A minibinder series against Yersinia OrgA/MxiK

The starting design was a 64-residue minibinder that laid two helices and their connecting loop against the Yersinia type III secretion apparatus protein OrgA/MxiK.

Starting design: MLSDEELAKLIYEEAKDIVEYNKENSESLKQYQDDLGFSEEEKGRVRRRVRRAIEIVEEYERKQ

Target sequence: MTANPGRFSFACQHEILLAPGGYFHAEHSGIDYPSLPQVLQEAHNQRLLRQYQLPAPDSNTLLLPDFIAEHWAQLPKVAWALGVLLHPAPLPWWVETSQYAQLHQHGNDNFRQLQQTPSSPQTLLAAGAAQLLAGLQPFGKVYTARASYMFSSVTRQLMETPMKNALPWNVIEGACRYVAAI

The two are predicted to dock like this:
């Protein structure tokens, strides 16, 4: 455990909880958020909070682990990495050409939960996203609801397929570190 | 052991699968790469793999 983890996590938590425009998938946000003046960013965030009925934080809201909070906006890439780890050998050709193929080589055979190659990249992403959301579930709907809108409607529909086994936290953390390093 | 002809056919069939998949799914591939923020280098790798697959298919079929 790192010293003073709450200092970094608290700052990231404020943006996670109150600024969904900074990380929502473009399909849901619909604007070029970084280009907006701060006043308009705040108005947009309030609109998203209401429009998507995002659960409000309260005194019981848990803090996220630093590795998730620090990489919150990168979670779609983490979900992709997890999807790759779930996939049996051989990988699809459209994964083989990426830096994520190297991650697959270092994975454990016990992570391979998919039976066959997904028909689309969105199906692979959805499998990894389901693992990510399952890992977030103990922290509450405040986080899982927000994280789910990082994905397109197509991907979110594909996540409705039940997964069998949740990956361990250390696998999610390893995926976060891998994504941060590439 | 595979003969040269058998190997060439397997390489052709794999390349043809890539070409057909890309023809049917090029927008989906582009969209997911954009959504995940893939670099131009990473996107370039996919484009080059497809280009090479097209070359393999065309050369094999020309020889038939």

On binder helix 1, Ile18, Tyr21 and Leu29 gathered around target Trp93, while Tyr32 and Leu36 leaned on target Trp80. Binder Ser28 and Asp35 hydrogen-bonded to target Gln122 and His25, respectively. The loop set Phe38 against target Trp80 and Tyr100, and helix 2 covered target Trp93 and Thr97. All structures and outcomes here were computed predictions, with no experimental test behind them.

1. The edit p.Tyr32Met, in helix 1, was predicted to be neutral. Methionine rested against target Trp80 and Pro121 just as tyrosine had, suggesting that this site did not require an aromatic ring or a hydroxyl. The starting design remained the parent sequence.

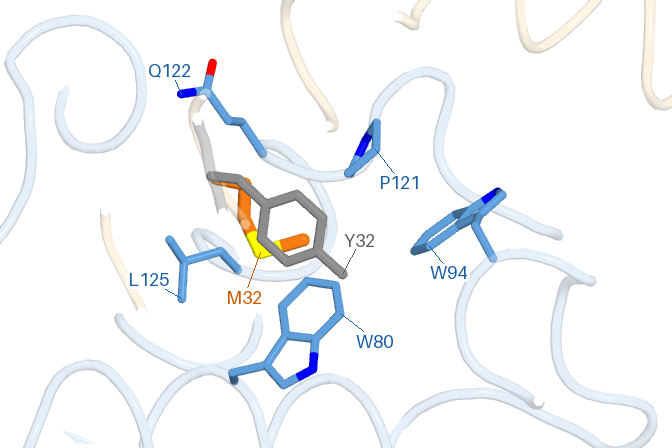
Binder p.Tyr32Met, with the old side chain in gray, the new one in orange, and target Trp80, Trp94, Pro121, Gln122 and Leu125 in blue. In every panel, a dashed line is a polar contact in that particular model; the text goes by what most predictions agree on, which may be fewer bonds.

2. With p.Arg49Gly, in helix 2, the variant was predicted to bind far worse. Arginine had lain against target Trp93 and Thr97 and formed a salt bridge with target Glu96. The variant could not be placed reliably. Glycine offers neither packing surface nor charge, and may also have loosened the helix.

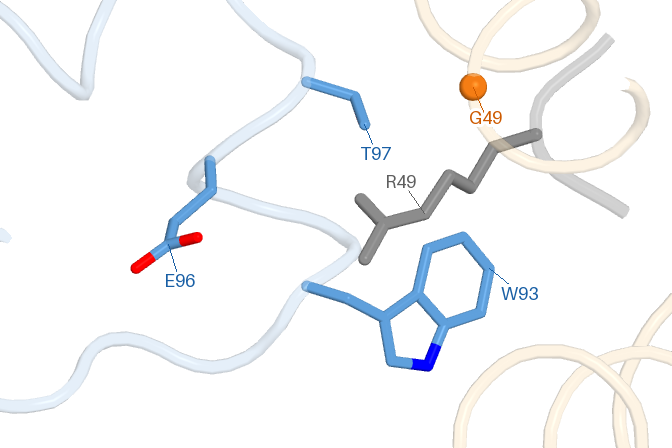
Binder p.Arg49Gly beside target Trp93, Glu96 and Thr97.

3. The edit p.Tyr32Leu was predicted to be beneficial and entered the parent sequence. Leucine kept the contacts with target Trp80 and Pro121 and also reached Gln122 and Leu125, so its compact, branched shape probably suited this largely nonpolar patch. Elsewhere, binder Tyr21 gained packing against target Ser119 and Pro121 and a hydrogen bond to the Pro118 backbone, while binder Arg49 lost touch with target Thr97.

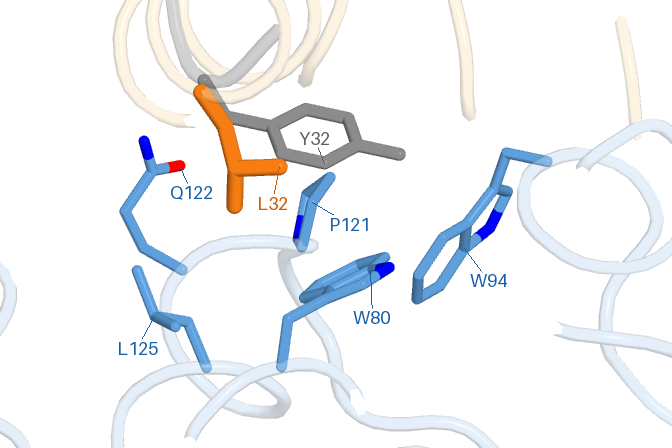
Binder p.Tyr32Leu among target Trp80, Trp94, Pro121, Gln122 and Leu125.

4. In the loop, p.Phe38Ala was predicted to be deleterious. The phenyl ring had met target Trp80 and Tyr100, whereas alanine held no consistent contact, presumably being too short to reach those aromatics. Binder Leu32 also lost target Gln122. New contacts from binder Leu29 to target Trp93 and from binder Leu36 to target Lys77 did not compensate.

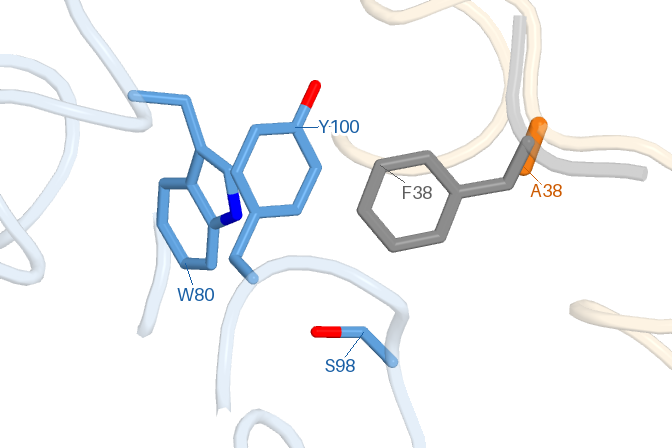
Binder p.Phe38Ala near target Trp80, Ser98 and Tyr100.

5. The p.Arg49Trp variant was predicted to bind worse than the parent sequence. Tryptophan stayed against target Trp93 and added Thr97, but gave up the salt bridge to Glu96. Binder Glu42 gained a hydrogen bond to the target Gln99 backbone. Extra bulk was apparently a poor substitute for a flexible, positively charged side chain here.

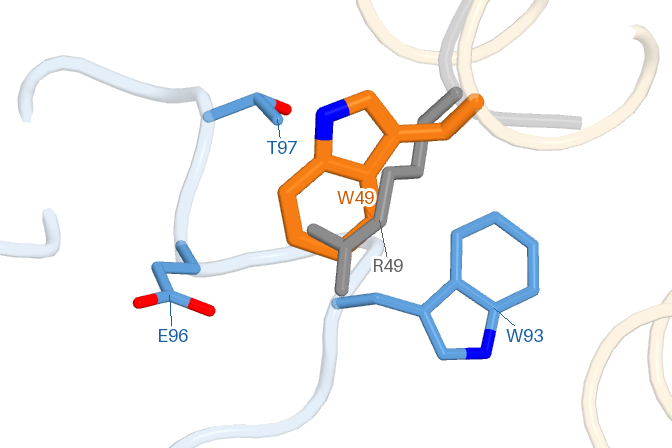
Binder p.Arg49Trp with target Trp93, Glu96 and Thr97.

6. For p.Tyr21Leu, in helix 1, the predicted effect was strongly deleterious. Tyrosine had nestled among target Trp93, Trp94, Ser119 and Pro121 and hydrogen-bonded to the Pro118 backbone. No dependable binding arrangement emerged with leucine, which probably could not replace a broad, flat ring beside the tryptophans.

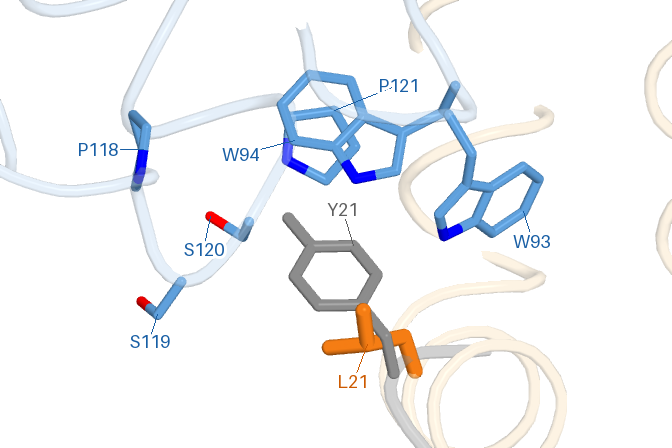
Binder p.Tyr21Leu beside target Trp93, Trp94 and Pro118 through Pro121.

7. The helix 2 edit p.Glu42Met gave a variant predicted to bind far worse. Glutamate had only grazed target Ser98 and Gln99, and methionine settled more fully against both, so the contacts did not explain the drop. A charged side chain may simply suit this polar edge better.

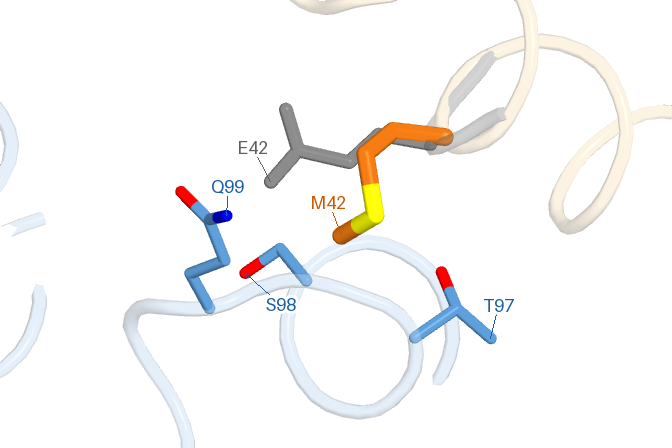
Binder p.Glu42Met next to target Thr97, Ser98 and Gln99.

8. The loop edit p.Phe38Pro was predicted to be strongly deleterious. It removed the ring that had engaged target Trp80 and Tyr100, and the binder's placement became uncertain. Because alanine also lacked the ring but cost less, proline's constrained backbone may have distorted the loop as well.

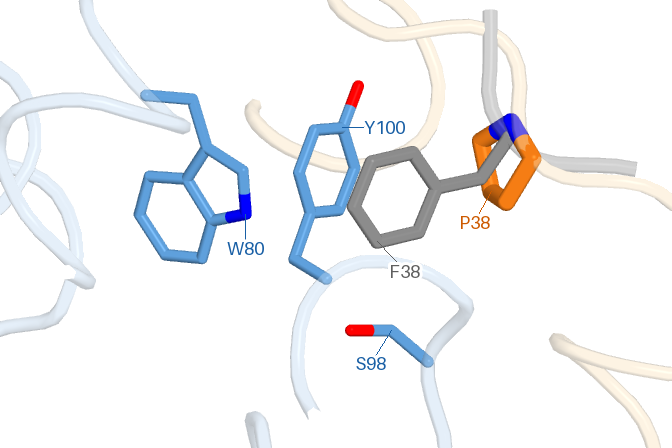
Binder p.Phe38Pro with target Trp80, Ser98 and Tyr100.

9. Far worse binding was predicted for p.Leu36Glu, late in helix 1. Leucine had covered target Pro76 and Trp80, and the variant found no convincing position on the target. Pressing a carboxylate against that nonpolar surface would likely strip away its water with little in return.

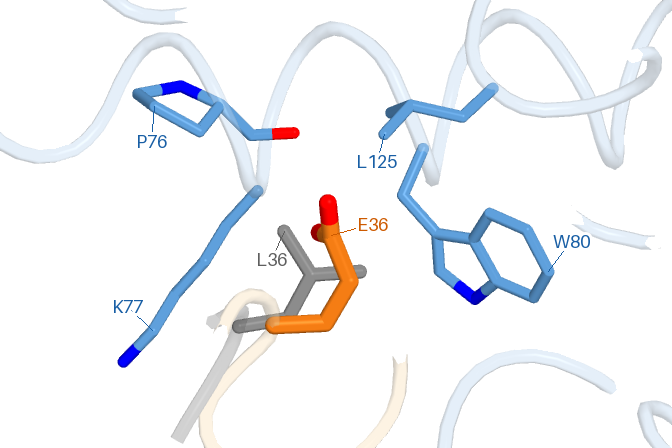
Binder p.Leu36Glu, overlaid on the parent sequence's pose, with target Pro76, Lys77, Trp80 and Leu125.

10. The p.Tyr21Phe variant was predicted to bind better and became the parent sequence, retaining Leu32. Phenylalanine preserved the ring's contacts with target Trp93, Trp94 and Pro121, while losing Ser119 and the hydrogen bond to Pro118. Binder Phe38 and Glu42 now both met target Ser98, and Glu42 hydrogen-bonded to the target Gln99 backbone. Taken with the leucine result at position 21, this suggested that the ring mattered and the hydroxyl was dispensable.

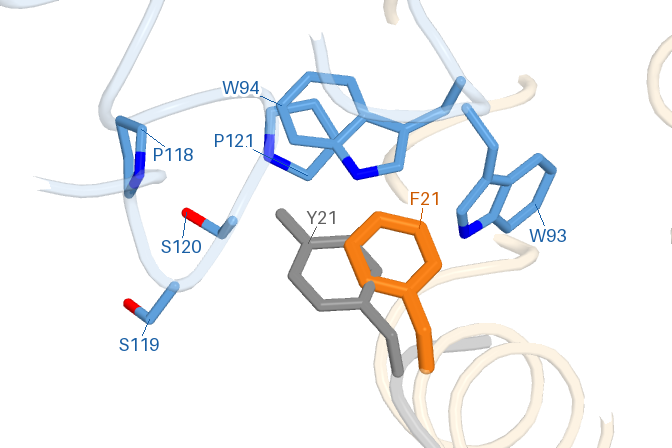
Binder p.Tyr21Phe among target Trp93, Trp94 and Pro118 through Pro121.

11. In helix 2, p.Arg45Gln was predicted to be deleterious. Glutamine still touched target Thr97 but lacked arginine's hydrogen bond to its backbone. The contacts that binder Phe38 and Glu42 had just gained around target Ser98 and Gln99 also disappeared. Arginine's longer reach may have steadied this whole edge.

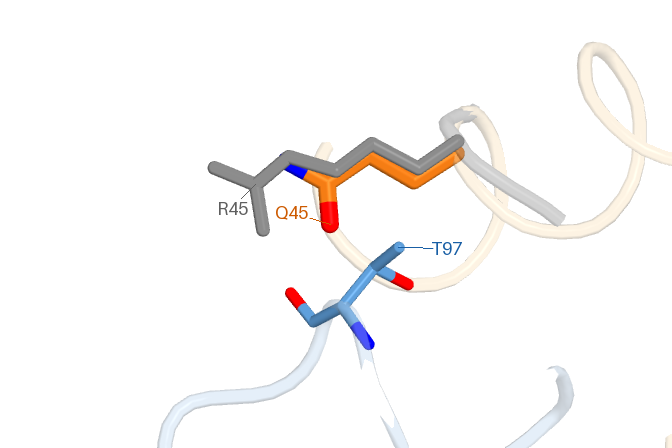
Binder p.Arg45Gln beside target Thr97.

12. With p.Leu32Met, the design was predicted to bind worse. Methionine kept target Trp80 and Pro121 but let go of Gln122 and Leu125, reproducing its pattern in the first variant. The same residue that had matched tyrosine fell short of leucine, which pointed to shape mattering beyond hydrophobicity alone.

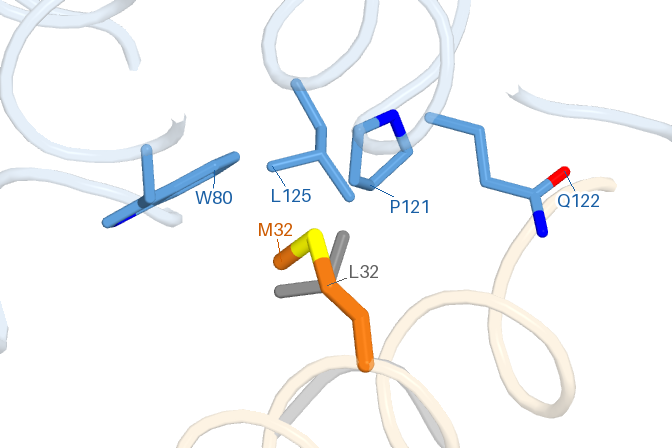
Binder p.Leu32Met with target Trp80, Pro121, Gln122 and Leu125.

13. A strongly deleterious effect was predicted for p.Ile18Gly, in helix 1. Isoleucine had pressed against target Trp93, which glycine scarcely reached. Farther away, binder Phe38 and Glu42 lost target Ser98, and Glu42 lost its bond to target Gln99. Less nonpolar cover and a more flexible helix could both have contributed.

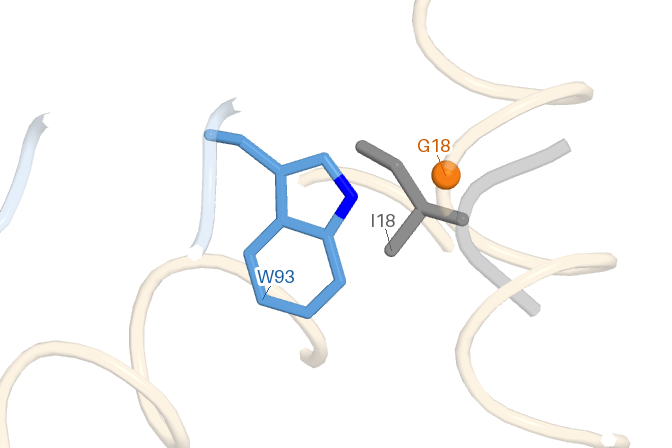
Binder p.Ile18Gly next to target Trp93.

14. The helix 1 edit p.Leu29His was predicted to be beneficial and joined Phe21 and Leu32 in the parent sequence. Leucine had by this stage been resting on target Pro121, and histidine did the same, leaving the gain unexplained by contacts. A flat, more polar ring might fit against proline while better tolerating nearby water.

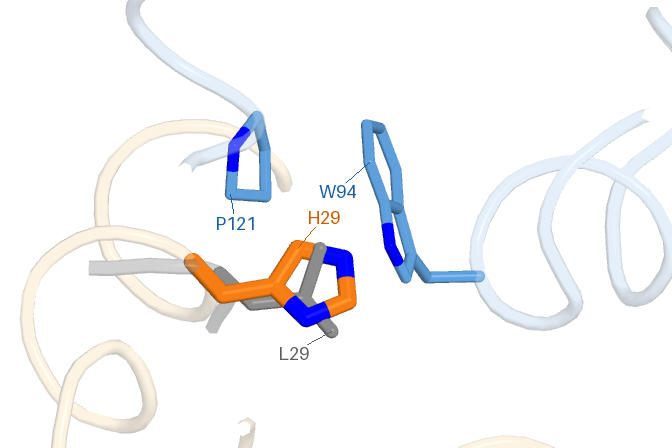
Binder p.Leu29His near target Trp94 and Pro121.

15. Also in helix 1, p.Asn25Thr gave a variant predicted to bind worse. Asparagine had fitted against target Ser120 and Pro121, whereas threonine only brushed Ser119, perhaps because it branches closer to the backbone and reaches less far. Target Thr97 also lost its backbone hydrogen bond with binder Arg45 and its contact with binder Val46.

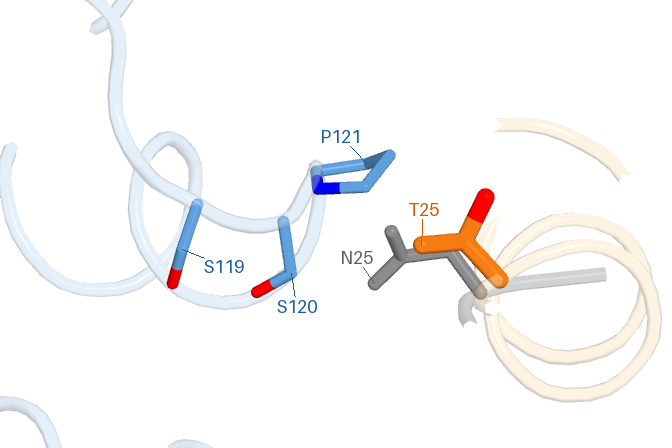
Binder p.Asn25Thr beside target Ser119, Ser120 and Pro121.

The best design overall was variant 14, carrying p.Tyr21Phe/p.Leu29His/p.Tyr32Leu. It was predicted to bind far better than the starting design, with a confidently modelled interface.

Final sequence: MLSDEELAKLIYEEAKDIVEFNKENSESHKQLQDDLGFSEEEKGRVRRRVRRAIEIVEEYERKQ

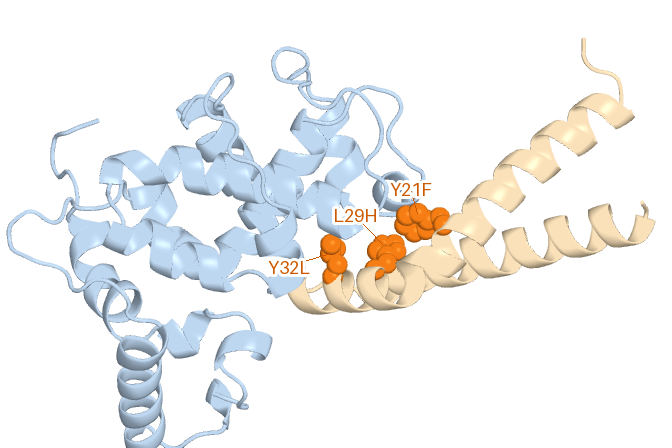
The final complex, with the target in pale blue, the binder in pale orange and the side chains changed from the start as orange spheres.

The predictions favored a binder that covered the target's tryptophans with well-fitted nonpolar side chains. Around target Trp93 and Trp94, that meant binder Ile18 and an aromatic ring at position 21, preferably phenylalanine. Around target Trp80, it meant binder Leu32, Leu36 and Phe38, with leucine preferred over methionine or tyrosine at position 32.

Polar side chains were favored alongside this core: binder Asn25 and His29 by target Pro121, and binder Glu42 and Arg45 along target Thr97 to Gln99. Arginine was also preferred at binder position 49, against target Trp93, although its salt bridge to target Glu96 was absent from the final model.

The predictions argued against glycine at binder positions 18 and 49, alanine or proline at 38, and a negative charge at 36. They also disfavored trading the charged residues at 42 and 49 for hydrophobic ones, even where that added contact with the target.